Substitutions in an antibody Fv against a short chain dehydrogenase-like protein

The surface covered by this antibody Fv comprised the target's N-terminal strand, part of another strand, and nearby helices and loops, with acidic side chains scattered among hydrophobic ones. The target was a short chain dehydrogenase-like proteobacteria domain-containing protein from Erythrobacteraceae. All structures and binding changes described here were computed predictions, not experimental observations.

Target sequence: MAEVYSIDDLPAVPLDAAAAFQESHLQPIRDLLSGDAAALVVVLPPAPKDHDDWRRAIARDLGRAFAPKRVNVIARGSDRATGKLVEYLGGAPGITGQYLPTHD

Starting Fv: VH: QVQLVQSGAEVKKPGASVKVSCKASGYGFILHPISWVRQAPGQGIEWMGWIYPLYGPTNYAQKVQGRVTMTTDRSTSTAYMDLRSLRSDDTAVYYCARGSGAFVPSKPRYNGMAVWGQGTTVTVSS VL: DVVMTQSPLSLPVTLGQPASISCRSSQSLVSSNGNTYLNWFQQRPGQSPRRLIYKASNRDSGVPDRFSGSGSGTDFTLKISRVEAEDVGFYYCMQNLQAPLTFGGGTKVEIK

In silico complex, binder last:
Amino acid sequence: MAEVYSIDDLPAVPLDAAAAFQESHLQPIRDLLSGDAAALVVVLPPAPKDHDDWRRAIARDLGRAFAPKRVNVIARGSDRATGKLVEYLGGAPGITGQYLPTHD
Amino acid sequence: QVQLVQSGAEVKKPGASVKVSCKASGYGFILHPISWVRQAPGQGIEWMGWIYPLYGPTNYAQKVQGRVTMTTDRSTSTAYMDLRSLRSDDTAVYYCARGSGAFVPSKPRYNGMAVWGQGTTVTVSS
Amino acid sequence: DVVMTQSPLSLPVTLGQPASISCRSSQSLVSSNGNTYLNWFQQRPGQSPRRLIYKASNRDSGVPDRFSGSGSGTDFTLKISRVEAEDVGFYYCMQNLQAPLTFGGGTKVEIK
């Protein structure tokens, strides 16, 4: 099973969202990855495509920093679609550092 | 705004069952475990167990093991606690509560009960 | 199971004065990552519990700064720096380091 770090809300403006992520959420994610976790899925709230760049960058940086642990980032969609993507990423050896939108 | 809204009060006879619902809104329902606790009149708070909606595993307190079933319905974002073979000492207010942040399936440290439902009074009397 | 012991059971206080509630656990609440998994809850008359403090000393959003938590290991304290009328009710500590999650027996705070 993948561990999951879910973020309820982030600011709407991409620069503010990235700053809030770093300030409020990065350290809890580091704490999870310093423990027994072999894989983590970070679930971000839905956002327009102008957030994609910072989201991809943080996914890549987390995957690199915590290898060989797998760290992937997704955008939350419906519960069904989000659940399928979390289960897929948890069972997908070799997949790390990805940012994936959830399709409904 | 994260909210948990519970079903209404119940009056039951000993030996019956009760099923309390907890409807969640304002967040990704499957992404957080739901705990159930109860508080008998004039007493402290007793944890009954938790369920993780994404994977379905439950963890029940030993005192209620065998009599309790916790389930979820993803389509309605609702958690349920079903307590069977009721006794008078099951009379209590039942609460659902949600943790926050991260979840690790085997570790309760991610379930600090940050958000609570309004409570459901269950009265068991003969 | 981790046993949580609170004292006092009843705490009459004077408005504007400080109040202090103790909680002791039967084993350390510190995990391997160094965090302490002790929470404090307030339950006003007729209401659901409300979390005040998590990880021993962190105030939840919207909790007045007159509430503070301290302690590590097995001994914990909730302090109210200046008690207000709205602070009446029950206070509970809870550990979430391991299942089963366990609460202290509660402390009733009332204005004398």
């Amino acid at each position: 099973m993948a561990e999951v770090y879910s973020i309820d809300d982030l600011p709407a403006v991409p620069l503010d969202a990235a700053a809030a992520f770093q300030e409020s959420h990065l350290q809890p994610i580091r704490d999870l990855l310093s423990g027994d976790a072999a894989a983590l899925v970070v679930v971000l709230p839905p956002a327009p495509k102008d957030h994609d760049d910072w989201r991809r960058a943080i996914a890549r940086d987390l995957g690199r920093a915590f290898a060989p642990k797998r760290v992937n980032v997704i955008a939350r969609g419906s519960d069904r679609a989000t659940g399928k993507l979390v289960e897929y990423l948890g069972g997908a050896p070799g997949i790390t550092g990805q940012y994936l939108p959830t399709h409904d | 705004q994260v909210q948990l809204v519970q079903s209404g009060a119940e009056v039951k006879k000993p030996g019956a069952s009760v099923k309390v619902s907890c409807k969640a809104s304002g967040y990704g329902f499957i992404l957080h475990p739901i705990s159930w606790v109860r508080q008998a009149p004039g007493q402290g708070i007793e944890w009954m167990g938790w369920i993780y909606p994404l994977y379905g595993p439950t963890n029940y307190a030993q005192k209620v093991q065998g009599r309790v079933t916790m389930t979820t319905d993803r389509s309605t974002s609702t958690a349920y606690m079903d307590l069977r073979s009721l006794r008078s000492d099951d009379t209590a207010v039942y609460y659902c509560a949600r943790g926050s942040g991260a979840f690790v399936p085997s570790k309760p440290r991610y379930n600090g009960m940050a958000v609570w439902g309004q409570g459901t009074t269950v009265t068991v009397s003969s | 199971d981790v046993v949580m012991t609170q004292s006092p059971l009843s705490l009459p206080v004077t408005l504007g004065q400080p109040a202090s509630i103790s909680c002791r656990s039967s084993q350390s609440l510190v995990s391997s990552n160094g965090n302490t998994y002790l929470n404090w809850f307030q339950q006003r008359p007729g209401q659901s519990p409300r979390r005040l403090i998590y990880k021993a000393s962190n105030r939840d959003s919207g909790v007045p700064d007159r509430f503070s938590g301290s302690g590590s290991g097995t001994d914990f304290t909730l302090k109210i720096s200046r008690v207000e009328a709205e602070d009446v009710g029950f206070y509970y500590c809870m550990q979430n380091l391991q299942a089963p999650l366990t609460f202290g027996g509660g402390t009733k705070v009332e204005i004398k």

Numbering is sequential along each chain, with antibody residues marked heavy or light. Each variant was made from the best design so far, called the parent sequence.

The first variant combined heavy P57->T in CDR-H2 with light D60->A in CDR-L2. Neither original residue had a steady target contact. Set against the starting sequence, the variant was a stronger predicted binder, and both substitutions were kept. The new residues also lacked steady contacts, although light N33 gained a hydrogen bond to target D31 and heavy I30 left target T82. The benefit was presumably indirect and could not be assigned to either substitution.

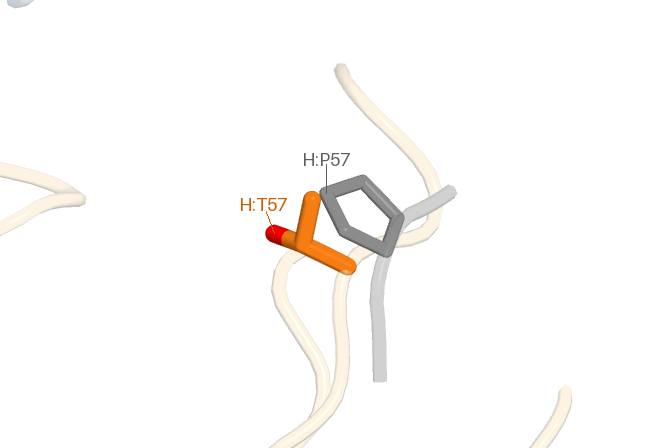
Heavy P57->T, with the old side chain gray and the new one orange; target residues, otherwise blue, are too distant to appear. These views use one predicted model apiece and draw its polar contacts as dashes; the text goes by what most predictions agree on, which may be fewer bonds.

Next came heavy G56->A, at a CDR-H2 position without steady contact, and heavy V104->S in CDR-H3, where valine lay against target E3. With these introduced, predicted affinity rose, and both were carried forward. The serine kept the packing and added a hydrogen bond to target E3, while heavy L54 settled against target G83. The alanine found no partner. A hydroxyl plausibly suited the glutamate better than a methyl did, though the serine was not tested alone.

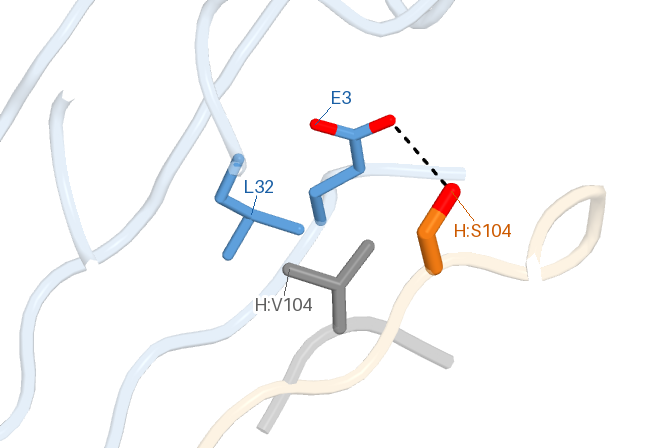
Heavy V104->S beside target E3 and L32, with the old binder superimposed on the new pose.

Heavy G28->M in CDR-H1 was paired with heavy R98->K in CDR-H3. The glycine had grazed target R76 and D79, and the arginine had formed a salt bridge with target D8. The pair left the Fv about equally potent in the model and was not kept. Methionine packed against target R76, D79 and T82, but heavy L31 lost target R76 and T82, and lysine let the salt bridge go. Gains, including a bridge from heavy R74 to target E87, may have offset the losses.

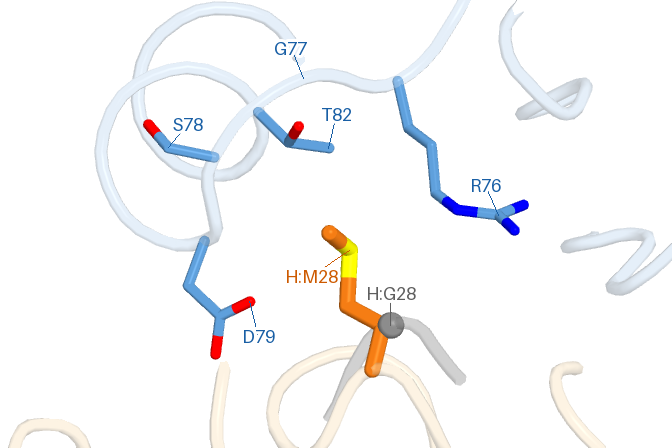
Heavy G28->M with target R76, G77, S78, D79 and T82.

Heavy P33->A replaced a CDR-H1 proline that made no lasting contact with the target. The modelled interaction gained strength over the parent sequence, and alanine was retained. No contact changed to explain this, although removing the proline ring might have eased the loop's conformation.

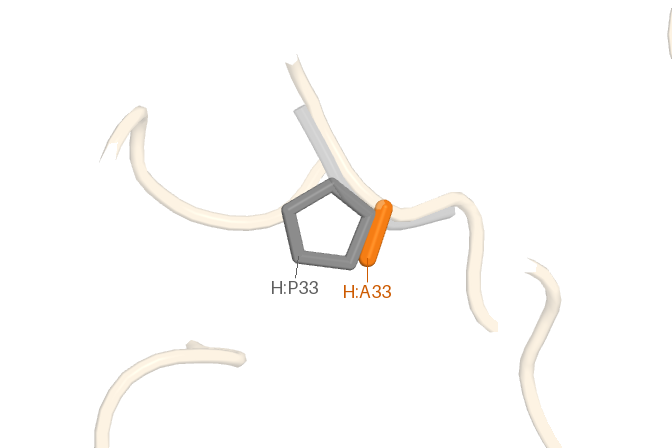
Heavy P33->A, with no target residue near enough to draw.

Light N33->R changed a CDR-L1 residue that only brushed target D31. The variant was predicted to be a roughly equivalent binder, so the parent sequence stood. Arginine formed a salt bridge with target D31 and rested against target S34. The cost of desolvating and ordering a long, charged side chain may have cancelled that benefit.

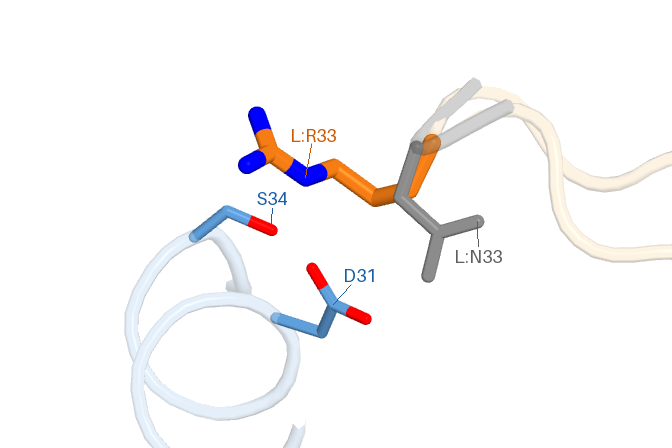
Light N33->R with target D31 and S34.

Heavy F103->M and heavy K107->R were made together in CDR-H3. The phenylalanine had shared a main-chain hydrogen bond with target V4, and the lysine had skimmed target G35 and D36. Computed affinity fell sharply, and the pair was dropped. The methionine backbone bonded to target S6 instead, while heavy G101 lost its own bond to that residue. Arginine reached target E3 and L32. This suggested that the loop had slipped along the target strand, at a cost its new salt bridge to the glutamate did not repay.

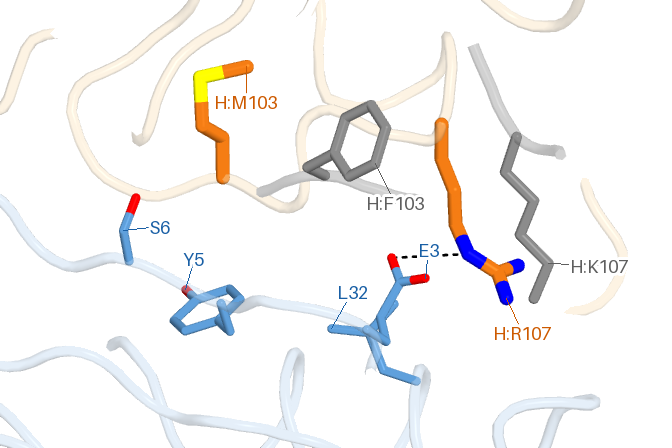
Heavy F103->M and heavy K107->R with target E3, Y5, S6 and L32, the old binder overlaid on the new pose.

Heavy Y55->N came with heavy K107->N. The CDR-H2 tyrosine had lain against target M1 and hydrogen-bonded to the backbone of target A2, whereas the lysine was only loosely engaged. These substitutions rendered the Fv far less potent in the prediction and were discarded. Heavy N55 lost the hydrogen bond and scarcely reached target M1, heavy N107 held nothing, and heavy L54 came off target V86. Asparagine was probably too short to stand in for tyrosine, though the substitutions were not separated.

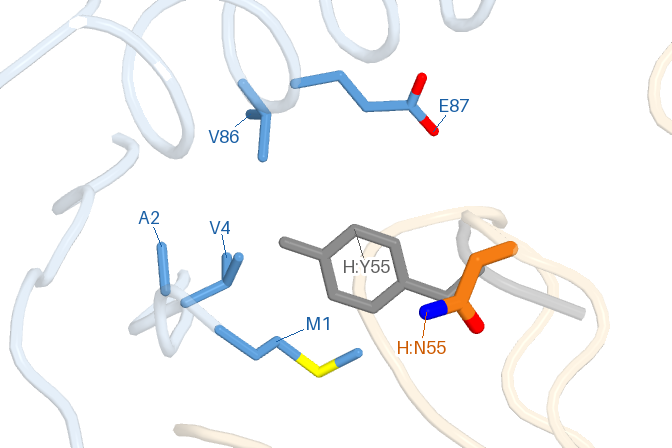
Heavy Y55->N with target M1, A2, V4, V86 and E87.

Heavy F103->V, made alone, altered the residue whose backbone paired with target V4. The predicted interaction lost much of its strength, and phenylalanine stayed. The main-chain bond disappeared, as did the packing of heavy S104 against target E3. Since the methionine variant had also lost this pairing, the aromatic ring probably helped hold the loop in register.

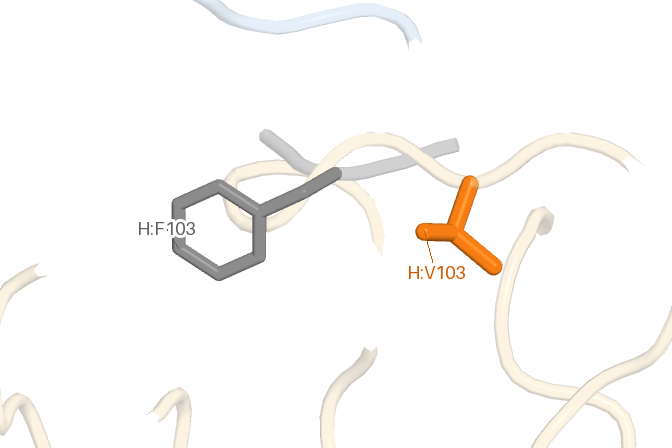
Heavy F103->V, with the old binder overlaid on the new pose and no target residue within drawing range.

Heavy I30->V shortened a CDR-H1 side chain resting on target D79. The variant was a weaker predicted binder than the parent sequence and was set aside. Valine kept that contact, and the heavy F29 backbone gained a hydrogen bond to the same aspartate, so the contacts did not explain the loss.

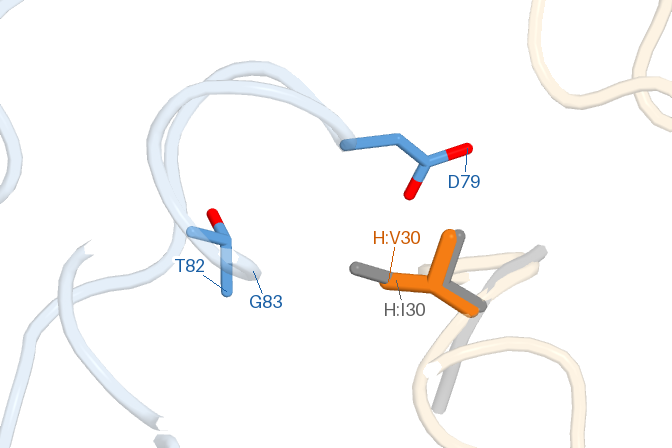
Heavy I30->V with target D79, T82 and G83.

Heavy P105->L and light N33->S replaced residues in glancing contact with target E3 and D31, respectively. With both introduced, modelled affinity fell, and neither was kept. Leucine merely grazed target M1 and E3. Target D31 gained a hydrogen bond from the serine and a salt bridge from heavy R109 but lost its bond to light N35. Heavy S104 also lost its packing against target E3, perhaps because the proline had been bracing CDR-H3.

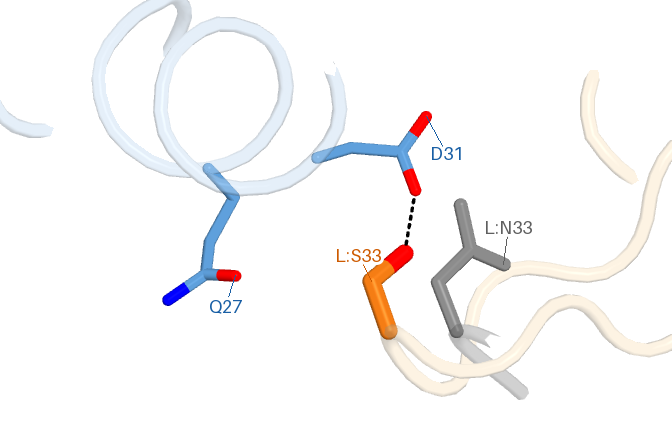
Light N33->S with target Q27 and D31.

Heavy L54->R, where leucine had packed against target V86, was combined with heavy R98->K, at the salt bridge to target D8. Together they made the Fv much less potent in the model, and the parent sequence remained. This time lysine preserved the bridge. The new arginine made only marginal contacts, even with target E87, and heavy Y55 lost its bond to target A2. Putting a charge at a hydrophobic contact seemed the likelier cause.

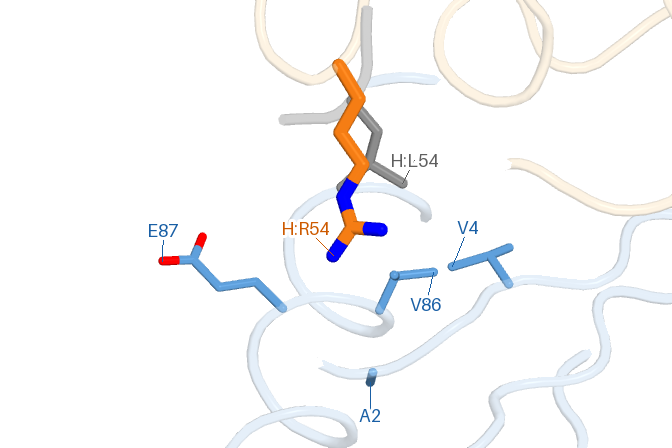
Heavy L54->R with target A2, V4, V86 and E87.

Heavy Y55->A and heavy T57->I changed the tyrosine engaging target M1 and A2 and a threonine now just within reach of target M1. The computed interaction weakened greatly, and both were dropped. Alanine still touched target M1 but could not hydrogen-bond to target A2, and isoleucine added no contact. As with asparagine, the missing reach and hydroxyl of tyrosine offered a plausible explanation.

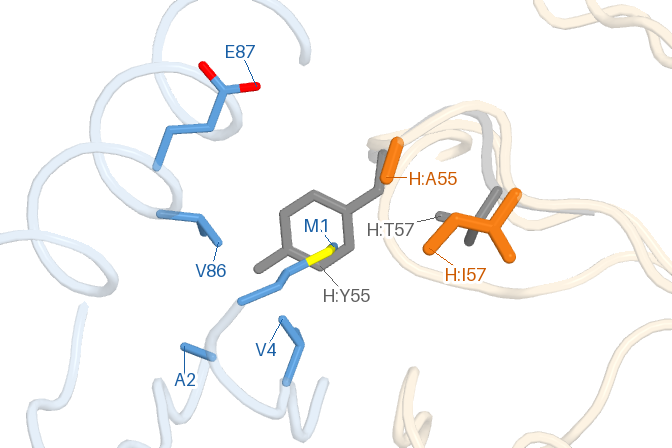
Heavy Y55->A and heavy T57->I with target M1, A2, V4, V86 and E87.

Heavy G28->D placed a carboxylate where glycine had lightly touched target R76 and D79. This variant was predicted to bind more weakly and was not retained. Aspartate formed a salt bridge with target R76 but sat close to the like charge of target D79. Heavy L31 also lost target R76, and light N35 lost target D31. Repulsion and disturbed contacts probably outweighed the bridge.

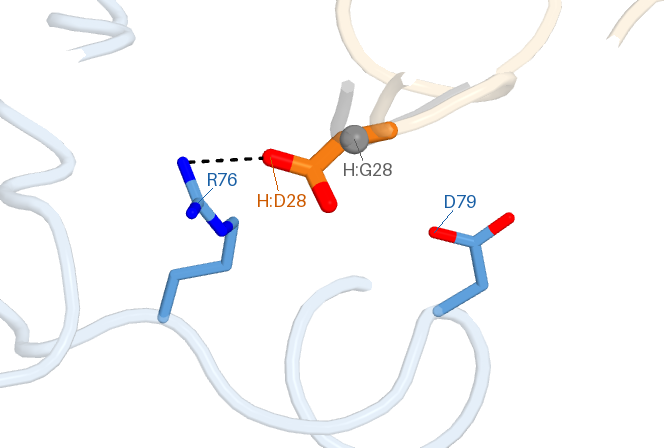
Heavy G28->D with target R76 and D79.

Heavy L54->H and heavy S104->H replaced the leucine on target V86 and the serine bonded to target E3. Predicted affinity dropped steeply, and neither was adopted. Heavy H54 traded target V86 for packing against target G83 and a hydrogen bond to target E87. Heavy H104 touched target E3 without a hydrogen bond, and heavy Y55 again lost target A2. Either histidine could have contributed, but the parallel with arginine suggested that leucine helped position the neighbouring tyrosine.

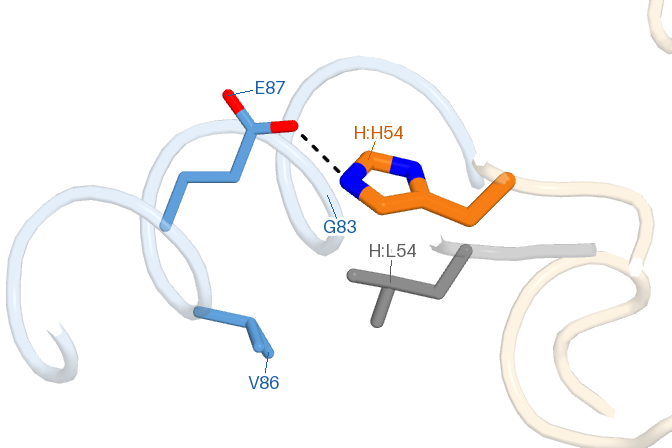
Heavy L54->H with target G83, V86 and E87.

The best design was therefore the fourth variant, carrying heavy P33->A, G56->A, P57->T and V104->S with light D60->A. It was predicted to bind far better than the starting Fv, through a confidently modelled interface.

Final Fv: VH: QVQLVQSGAEVKKPGASVKVSCKASGYGFILHAISWVRQAPGQGIEWMGWIYPLYATTNYAQKVQGRVTMTTDRSTSTAYMDLRSLRSDDTAVYYCARGSGAFSPSKPRYNGMAVWGQGTTVTVSS VL: DVVMTQSPLSLPVTLGQPASISCRSSQSLVSSNGNTYLNWFQQRPGQSPRRLIYKASNRASGVPDRFSGSGSGTDFTLKISRVEAEDVGFYYCMQNLQAPLTFGGGTKVEIK

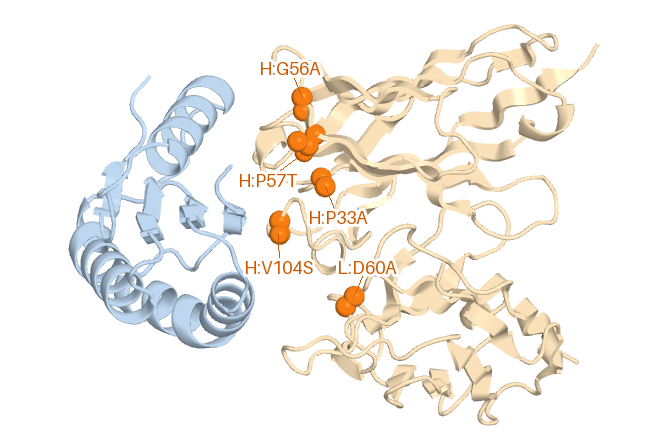
The final complex, with the target pale blue, the Fv pale orange and side chains that differ from the start shown as orange spheres.

Overall, the predictions favored a CDR-H3 paired in register with the target's N-terminal strand, heavy G101 to target S6 and heavy F103 to target V4, with a small hydroxyl side chain at heavy 104 for target E3. They favored leucine at heavy 54 against target V86 and tyrosine at heavy 55 reaching the target A2 backbone. Heavy I30, L31, A102 and Y110 supplied further packing, while heavy H32 and R98 held target D8 and light N35 held target D31. Small residues in place of proline at heavy 33 and 57 also featured in improved variants, without steady contacts of their own. The changes to avoid, judging partly from paired substitutions, were removing the aromatics at heavy 55 or 103, shortening heavy I30, putting a polar residue at heavy 54 and placing an acid beside target D79. No variant that added a salt bridge improved predicted binding.